Student: The target is Exoenzyme S synthesis protein C from Vibrionaceae: MSARQMVDEVLLTYSHQIGLSGLKLVDNQLGLAFDDSLRVHFIFHPESETLQLEAEIVDLKVMNSDLYRSFLAFNYHWDEYQLFFSLDNHRNKLCLNRLLNAEQLDYELFESALAELLTQSESWESLLSAQISADIAPFGSHSSTIRV

The starting nanobody, numbered sequentially like the target, is: EVQLVESGGGLVQPGGSLRLSCAASGRTDLIDFMAWYRQAPGKGRELVAGIIFLDITGYADSVKGRFTISRDNAKNTLYLQMNSLRPEDTAVYYCAAKLKRDRFNIGGNSEPKDYWGQGTLVTVSS

In silico complex, binder last:
């Protein structure tokens, strides 16, 4: 089974588990909005055969630069949660990421990785709300985003 | 299910100190974020200080340097040490907790919103 086919099969299983249809990668990407606020992108990288789960955490325009030390300190412990922060200067977003090797991918791994990503993303958003004035981004206005 | 009980509020003079406690019980193994919020009369509830995994902490600018959040995981208790108190710190202080998502809560199922304690009143007044 090809790496892309393994990802597609995992997403099919996920769609059945959560009762949605239409969870398919388009141009190697799929965007979801959890609880009307947290945006997570599923991105398949064909050359590395990697599925990336990317959660948007905060807009860089409103983020306090003193917080970068905390993000890097979290990254030092990447092995505990298998998660790391990144900066997307093009979209002006701080993102939290999980990378999954498609060769080792099954639904159990996907499910557990997504749960951990969602947990950590929500905890960081809650912590950062004291230090950042944040407006809730609109849902459903992005054509590739499916509300969950 | 998690239950949170605050204590330690009271009346204190400006410049004084108080230590708030929040005892957590129930499924405390699932707690991922804990925080102190406060609500002054006529105002909305605001985050005062929070603590997440690895004991990473955050503070509102209005209390930074004066308040310290900490926890004792063996006792499942969250603390807020409040020093150099000012009249504008007068509020009801609430303990809050947010739980981890488990593997069965990764979709459209809204699982848990914040758990809240009953609140403890802090009055800073001459």
């Amino acid at each position: 089974m090809s790496a892309r086919q393994m990802v597609d099969e995992v997403l099919l299983t996920y769609s059945h588990q959560i009762g949605l249809s239409g969870l398919k990668l388009v141009d190697n990407q799929l965007g979801l909005a959890f609880d009307d606020s947290l945006r997570v992108h599923f991105i398949f990288h064909p050359e590395s055969e990697t599925l990336q789960l990317e959660a948007e955490i905060v807009d860089l325009k409103v983020m306090n630069s003193d917080l970068y030390r905390s993000f890097l300190a979290f990254n030092y412990h990447w092995d505990e949660y298998q998660l790391f922060f990144s900066l997307d200067n093009h979209r002006n977003k701080l993102c939290l990421n999980r990378l999954l090797n498609a060769e080792q991918l099954d639904y159990e791994l996907f499910e557990s990785a997504l749960a951990e990503l969602l947990t950590q993303s929500e905890s960081w958003e809650s912590l950062l709300s004291a230090q950042i004035s944040a407006d809730i981004a609109p849902f459903g206005s992005h054509s590739s985003t499916i509300r969950v | 299910e998690v239950q949170l009980v605050e204590s330690g509020g009271g009346l204190v003079q400006p410049g004084g100190s108080l230590r708030l406690s929040c005892a957590a019980s129930g499924r405390t193994d699932l707690i991922d974020f804990m925080a102190w919020y406060r609500q002054a009369p006529g105002k909305g509830r605001e985050l005062v200080a929070g603590i997440i995994f690895l004991d990473i902490t955050g503070y509102a600018d209005s209390v930074k340097g004066r308040f310290t959040i900490s926890r004792d995981n063996a006792k499942n208790t969250l603390y807020l040490q409040m020093n150099s108190l000012r009249p504008e710190d007068t509020a009801v202080y609430y303990c809050a907790a947010k739980l981890k998502r488990d593997r069965f809560n990764i979709g459209g199922n809204s699982e848990p919103k914040d758990y809240w304690g009953q609140g403890t009143l802090v009055t800073v007044s001459s």

Tutor: All structures and outcomes here are computed predictions, not measurements.

Student: What does F53A do? In the binder's CDR2, Phe53 rests against the target's Phe74, Tyr81, Gln120 and Trp124.

Tutor: Predicted affinity increases, and this variant becomes the baseline. Of those partners, Ala53 keeps only Tyr81. Lost contacts don't explain a gain, but the ring may be too bulky for this spot.

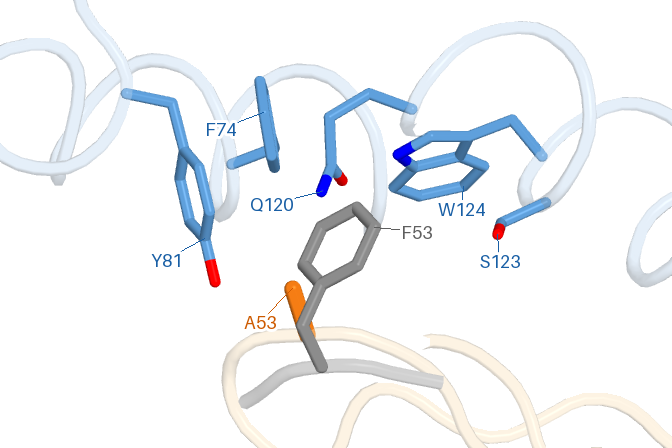
F53A, with the old side chain gray, the new one orange, and target residues including Phe74, Tyr81 and Trp124 blue. The close-ups each come from a single predicted structure, whose polar contacts are dashed; a bond that most other predictions lack is treated as absent in the text.

Student: What about I52F with D102Y? Binder Ile52 sits against target Ser123, Trp124 and Leu127, while Asp102 in CDR3 grazes target Ala115.

Tutor: The pair scores far below the baseline and is dropped. No reliable pose emerges, so contacts can't explain it. Either larger side chain might obstruct the fit.

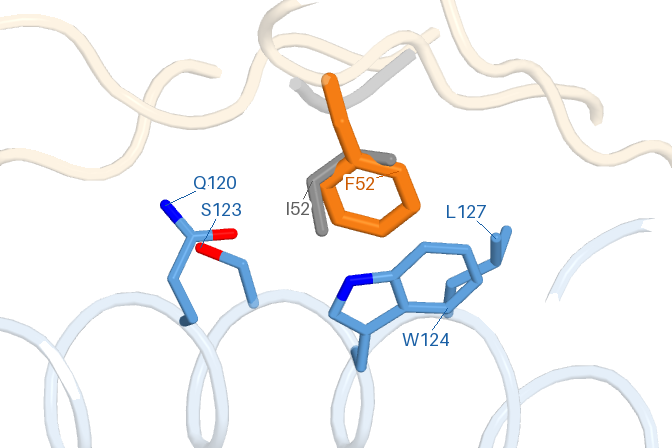
I52F beside target Gln120, Ser123, Trp124 and Leu127.

Student: And K100R, where the CDR3 lysine touches target Thr119?

Tutor: Predicted affinity hardly moves, so lysine stays. Arginine keeps that contact and adds a salt bridge to target Glu116, apparently worth little overall.

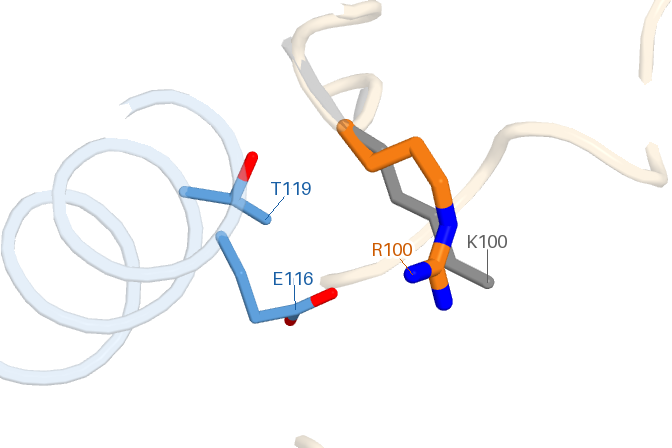
K100R with target Glu116 and Thr119.

Student: How do R101K and D102M fare? Binder Arg101 forms salt bridges with target Asp35 and Glu122, touches Leu118 and has a backbone hydrogen bond to Thr119. Binder Asp102 just brushes target Ala115.

Tutor: Predicted affinity decreases, and neither is kept. Met102 stays peripheral. Lys101 adds contact with target Ala115 but loses the Asp35 bridge, and binder Arg103 loses its bridge to target Glu111. Arginine's broad charged group may span the acids better, though neither mutation is isolated.

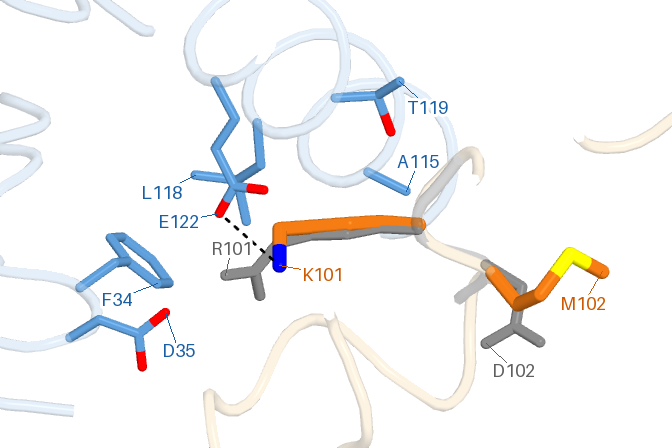
R101K and D102M near target Asp35, Ala115 and Glu122.

Student: In CDR2, Ile56 lies against target Phe74 and Trp124. What happens with I56M?

Tutor: It scores level with the baseline and isn't adopted. Methionine keeps both contacts and reaches target Ala73, suggesting that either hydrophobic side chain serves.

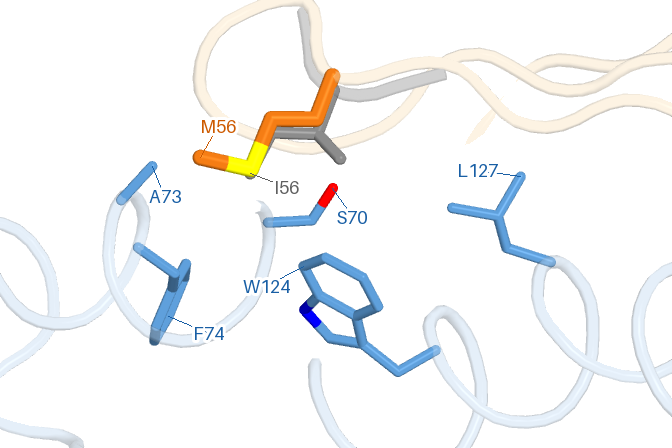
I56M beside target Ala73, Phe74 and Trp124.

Student: What of D32Y with F33L in CDR1? Asp32 touches target Thr119, hydrogen-bonds to Gln120 and Ser123, and lies near the similarly charged Glu116. Binder Phe33 covers target Ser123, Ser126 and Leu127.

Tutor: This variant scores below the baseline, which stands. Tyr32 lies on target Thr119, Glu122 and Ser123 without those hydrogen bonds, and Leu33 misses target Leu127. Either loss could loosen the hold on this helix.

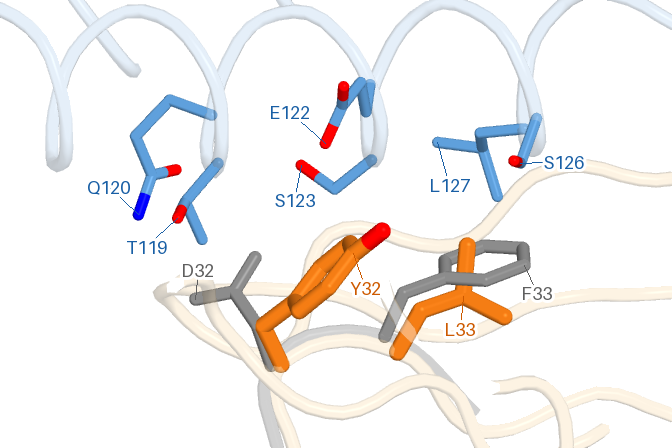
D32Y and F33L along target Thr119, Gln120, Ser123 and Leu127.

Student: And G50Y with G108K? Gly50 in CDR2 skims target Leu127, and Gly108 in CDR3 skims target Asp35.

Tutor: Predicted affinity decreases sharply, so both glycines stay. Tyr50 meets target Leu127 and hydrogen-bonds to Ser70, while Lys108 adds little. However, binder Phe33, Leu47 and Ile52 lose target Ser126, Ala130 and Ser123, respectively. The tyrosine may wedge the surfaces apart, though the lysine could share the blame.

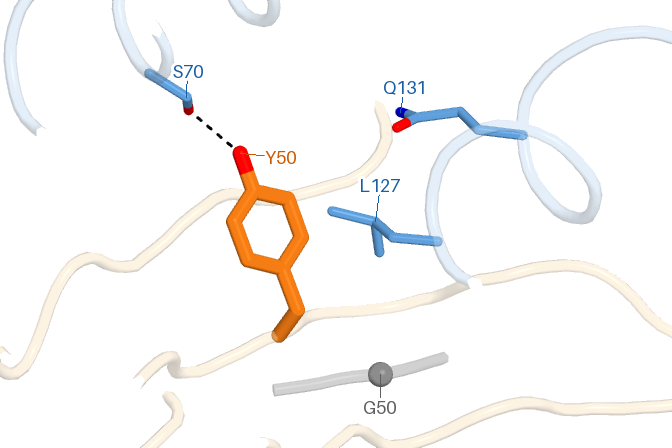
G50Y with target Ser70, Leu127 and Gln131.

Student: What about G108V with E111K? Binder Gly108 scarcely reaches target Asp35, and the binder's own Glu111 has no stable partner.

Tutor: The pair scores above the baseline and replaces it. Val108 nestles against target Leu20 and Phe34 and forms a backbone-to-backbone hydrogen bond with Asp35. Binder Ser110 and Lys111 gain backbone hydrogen bonds to that aspartate too, and Lys111 touches target Glu122. Together, the mutations seem to anchor CDR3 at the end of a target strand.

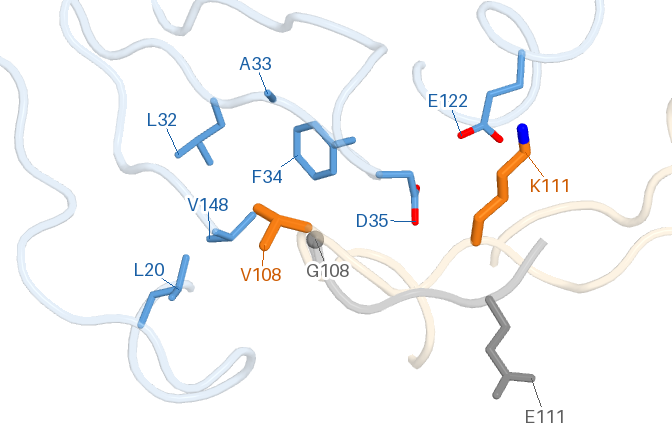
G108V and E111K near target Leu20, Phe34, Asp35 and Glu122.

Student: Thr57 in CDR2 only grazes target Leu127. Does T57Y matter?

Tutor: Predicted affinity is essentially unchanged, and threonine stays. The pose shifts, but tyrosine makes the same marginal contact, so its ring probably finds little to do.

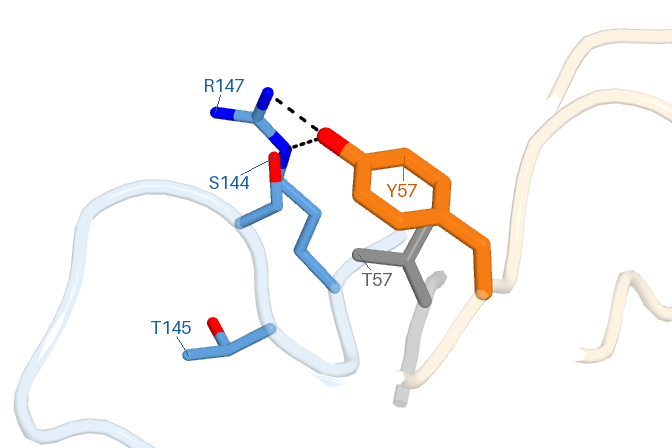
T57Y with target Ser144, Thr145 and Arg147.

Student: How about G58R with N109D? Binder Gly58 brushes target Leu127, and binder Asn109 brushes target Asp35 and Asp36.

Tutor: It is roughly a tie, so the baseline holds. Arg58 settles onto target Leu127, while Asp109 remains peripheral. The pose shifts, with gains and losses around CDR2 that may cancel.

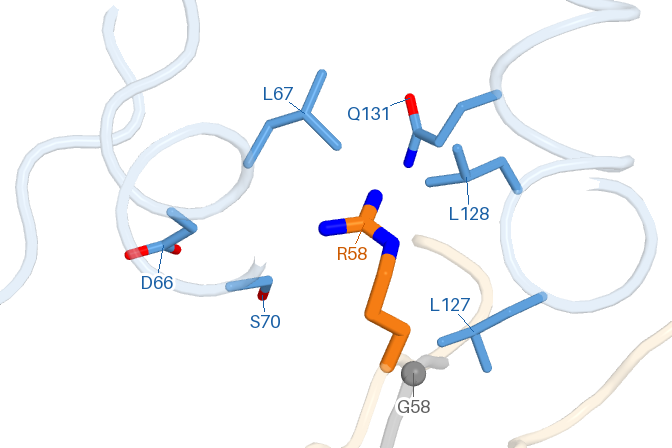
G58R near target Ser70, Leu127 and Gln131.

Student: And K98L, where the CDR3 lysine leans on target Ser126?

Tutor: It scores about the same and is set aside. In a shifted pose, leucine meets target Glu122 and Ser123. Binder Arg101 loses its bridge to target Asp35 while binder Arg103 gains one to target Glu111, plausibly an even trade.

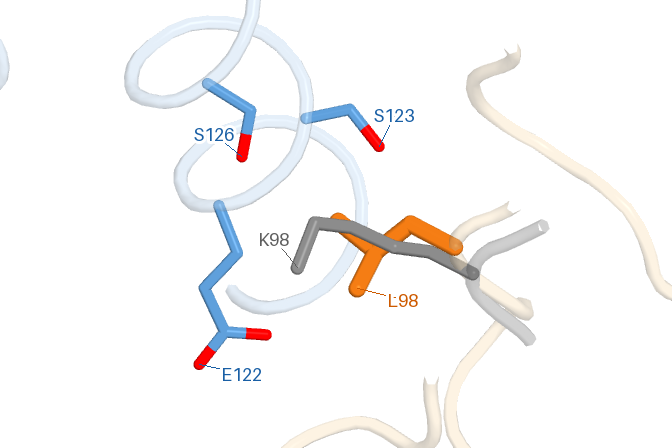
K98L beside target Glu122, Ser123 and Ser126.

Student: What do D32N and A53V do? Binder Asp32 still hydrogen-bonds to target Gln120 and Ser123 close to Glu116, and binder Ala53 touches target Tyr81.

Tutor: Predicted affinity increases, and both enter the baseline. Asn32 preserves the hydrogen bonds without placing a negative charge near the glutamate. Val53 adds target Phe74 and Gln120 while remaining smaller than phenylalanine. Reduced repulsion, a snugger fit or both could be responsible.

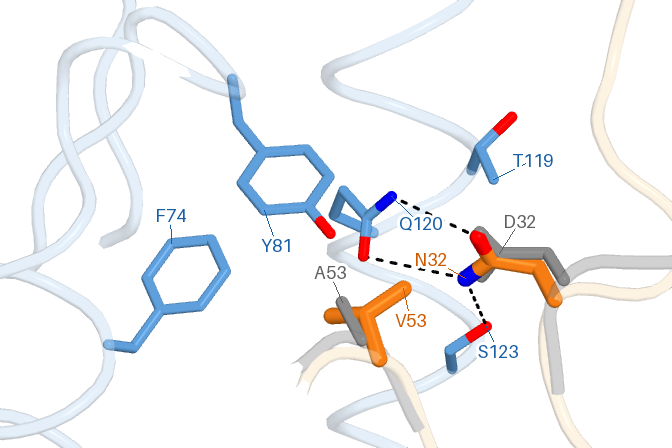
D32N and A53V among target Phe74, Tyr81, Gln120 and Ser123.

Student: Arg103 in CDR3 now simply rests on target Glu111. What about R103H?

Tutor: There is no real change in predicted affinity, so arginine remains. Histidine makes the same contact, which suggests that arginine isn't essential here.

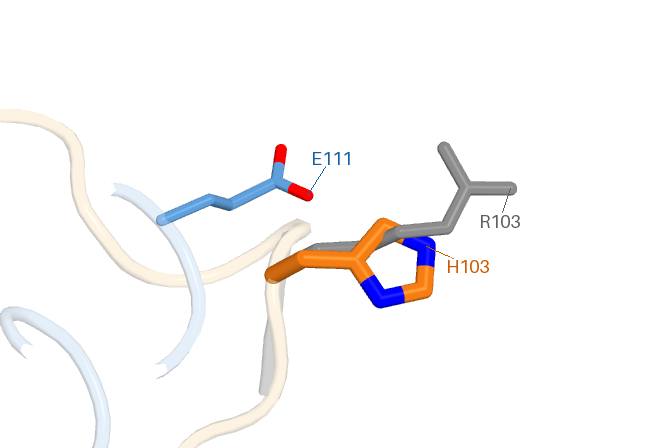
R103H with target Glu111.

Student: And K100Y with K111E? Binder Lys100 touches target Thr119. Binder Lys111 touches target Glu122 and Asp35, with a backbone hydrogen bond to the latter.

Tutor: The variant scores alongside the baseline and isn't kept. Tyr100 adds a hydrogen bond to target Gln120. Binder Glu111 retains the backbone bond despite sharing the aspartate's charge. This hints that binder Val108 matters more than Lys111 in their joint gain, although the tyrosine could be masking a cost.

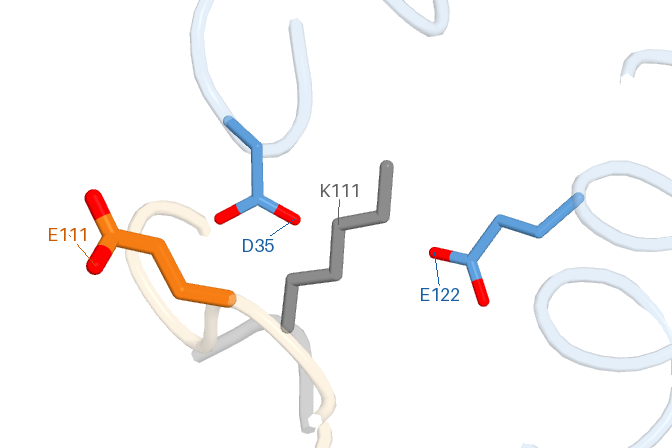
K111E beside target Asp35 and Glu122.

Student: Binder Val108 contacts target Leu20 and Phe34 and bonds to the Asp35 backbone. What does V108I do?

Tutor: Predicted affinity holds steady, and valine stays. Isoleucine reproduces those interactions, so its extra carbon seems to add nothing.

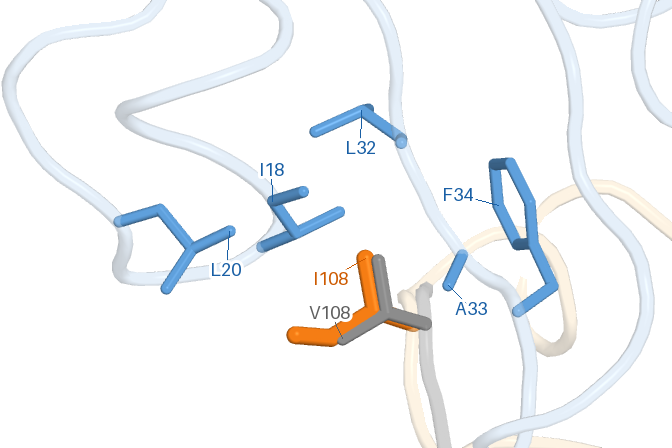
V108I near target Leu20, Leu32 and Phe34.

Student: And V108L, from that same valine with the same partners?

Tutor: It is also on a par with the baseline, which is retained. Leucine keeps the interactions and reaches target Leu32 as well. The patch appears to accept various branched hydrophobic side chains.

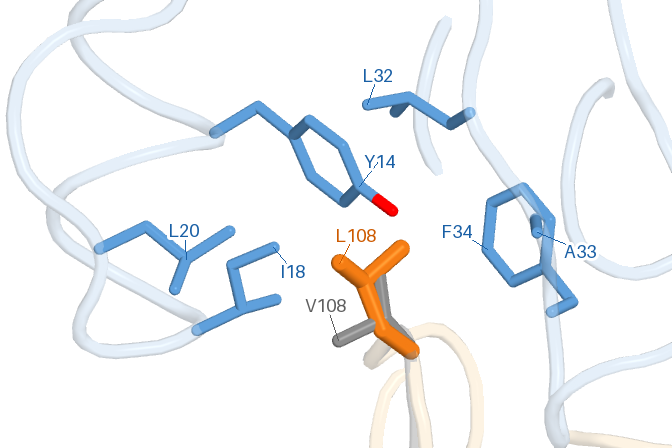
V108L near target Ile18, Leu20, Leu32 and Phe34.

Student: Asn105 in CDR3 makes only glancing contact with target Leu118. What happens with N105P?

Tutor: The prediction is much the same, so asparagine stays. Proline meets target Gln17 and Ile18, but binder Ile106 loses its packing against target Tyr14 and Glu111. The loop seems merely to exchange contacts.

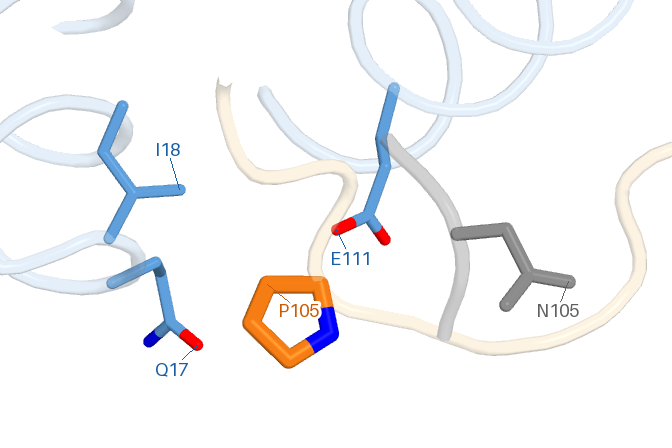
N105P, with the old binder laid onto the new pose, near target Gln17, Ile18 and Glu111.

Student: What about N32Y with F33N? Binder Asn32 touches target Thr119 and hydrogen-bonds to Gln120 and Ser123, while binder Phe33 covers target Ser123, Ser126 and Leu127.

Tutor: Predicted affinity decreases, and the pair is dropped. Tyr32 still bonds to target Gln120 but not Ser123, and Asn33 loses target Ser126 and Leu127. As with D32Y and F33L, CDR1 probably fits the helix less well, but the two positions can't be separated.

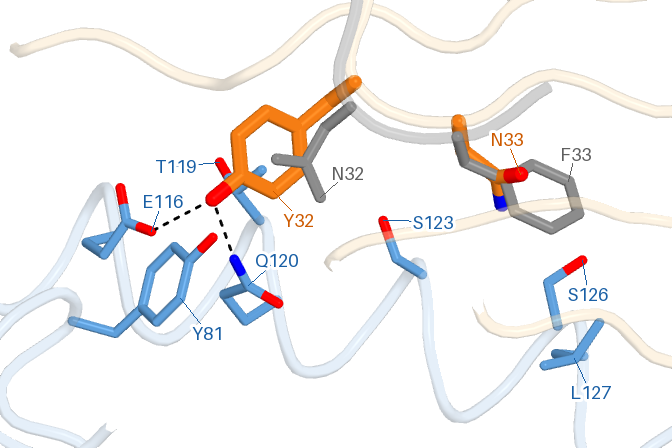
N32Y and F33N along target Gln120, Ser123, Ser126 and Leu127.

Student: Which design comes out best overall?

Tutor: The one carrying D32N, F53V, G108V and E111K, which scores far above the start and has a confidently predicted interface: EVQLVESGGGLVQPGGSLRLSCAASGRTDLINFMAWYRQAPGKGRELVAGIIVLDITGYADSVKGRFTISRDNAKNTLYLQMNSLRPEDTAVYYCAAKLKRDRFNIGVNSKPKDYWGQGTLVTVSS

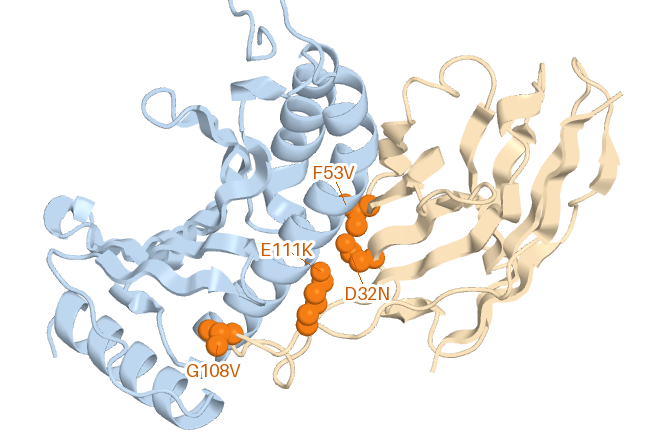
The whole final complex, with the target pale blue, the binder pale orange and side chains that differ from the start as orange spheres.

Student: So what does this target want from a binder?

Tutor: The predictions favor hydrophobic cover of its helical surface around Phe74, Tyr81, Trp124 and Leu127, supplied by binder Phe33, Ile52, Leu54, Ile56 and a modest side chain such as valine at 53. At binder position 32, they favor designs with a small hydrogen-bonding residue, perhaps best uncharged.

In CDR3, the favored arrangement has Arg101 bridging target Asp35 and Glu122, and Ile106 lying against target Tyr14, Leu114 and Leu118. Valine, isoleucine or leucine at binder position 108 covers target Leu20 and Phe34, while the loop's backbone bonds to target Asp35.

The predictions disfavor phenylalanine at binder position 53. On the weaker evidence of paired mutations, they also disfavor aromatic rings at 32, 50 and 52, and replacing Phe33 or Arg101. Extra contacts alone, as at binder positions 56 and 100, need not raise predicted affinity.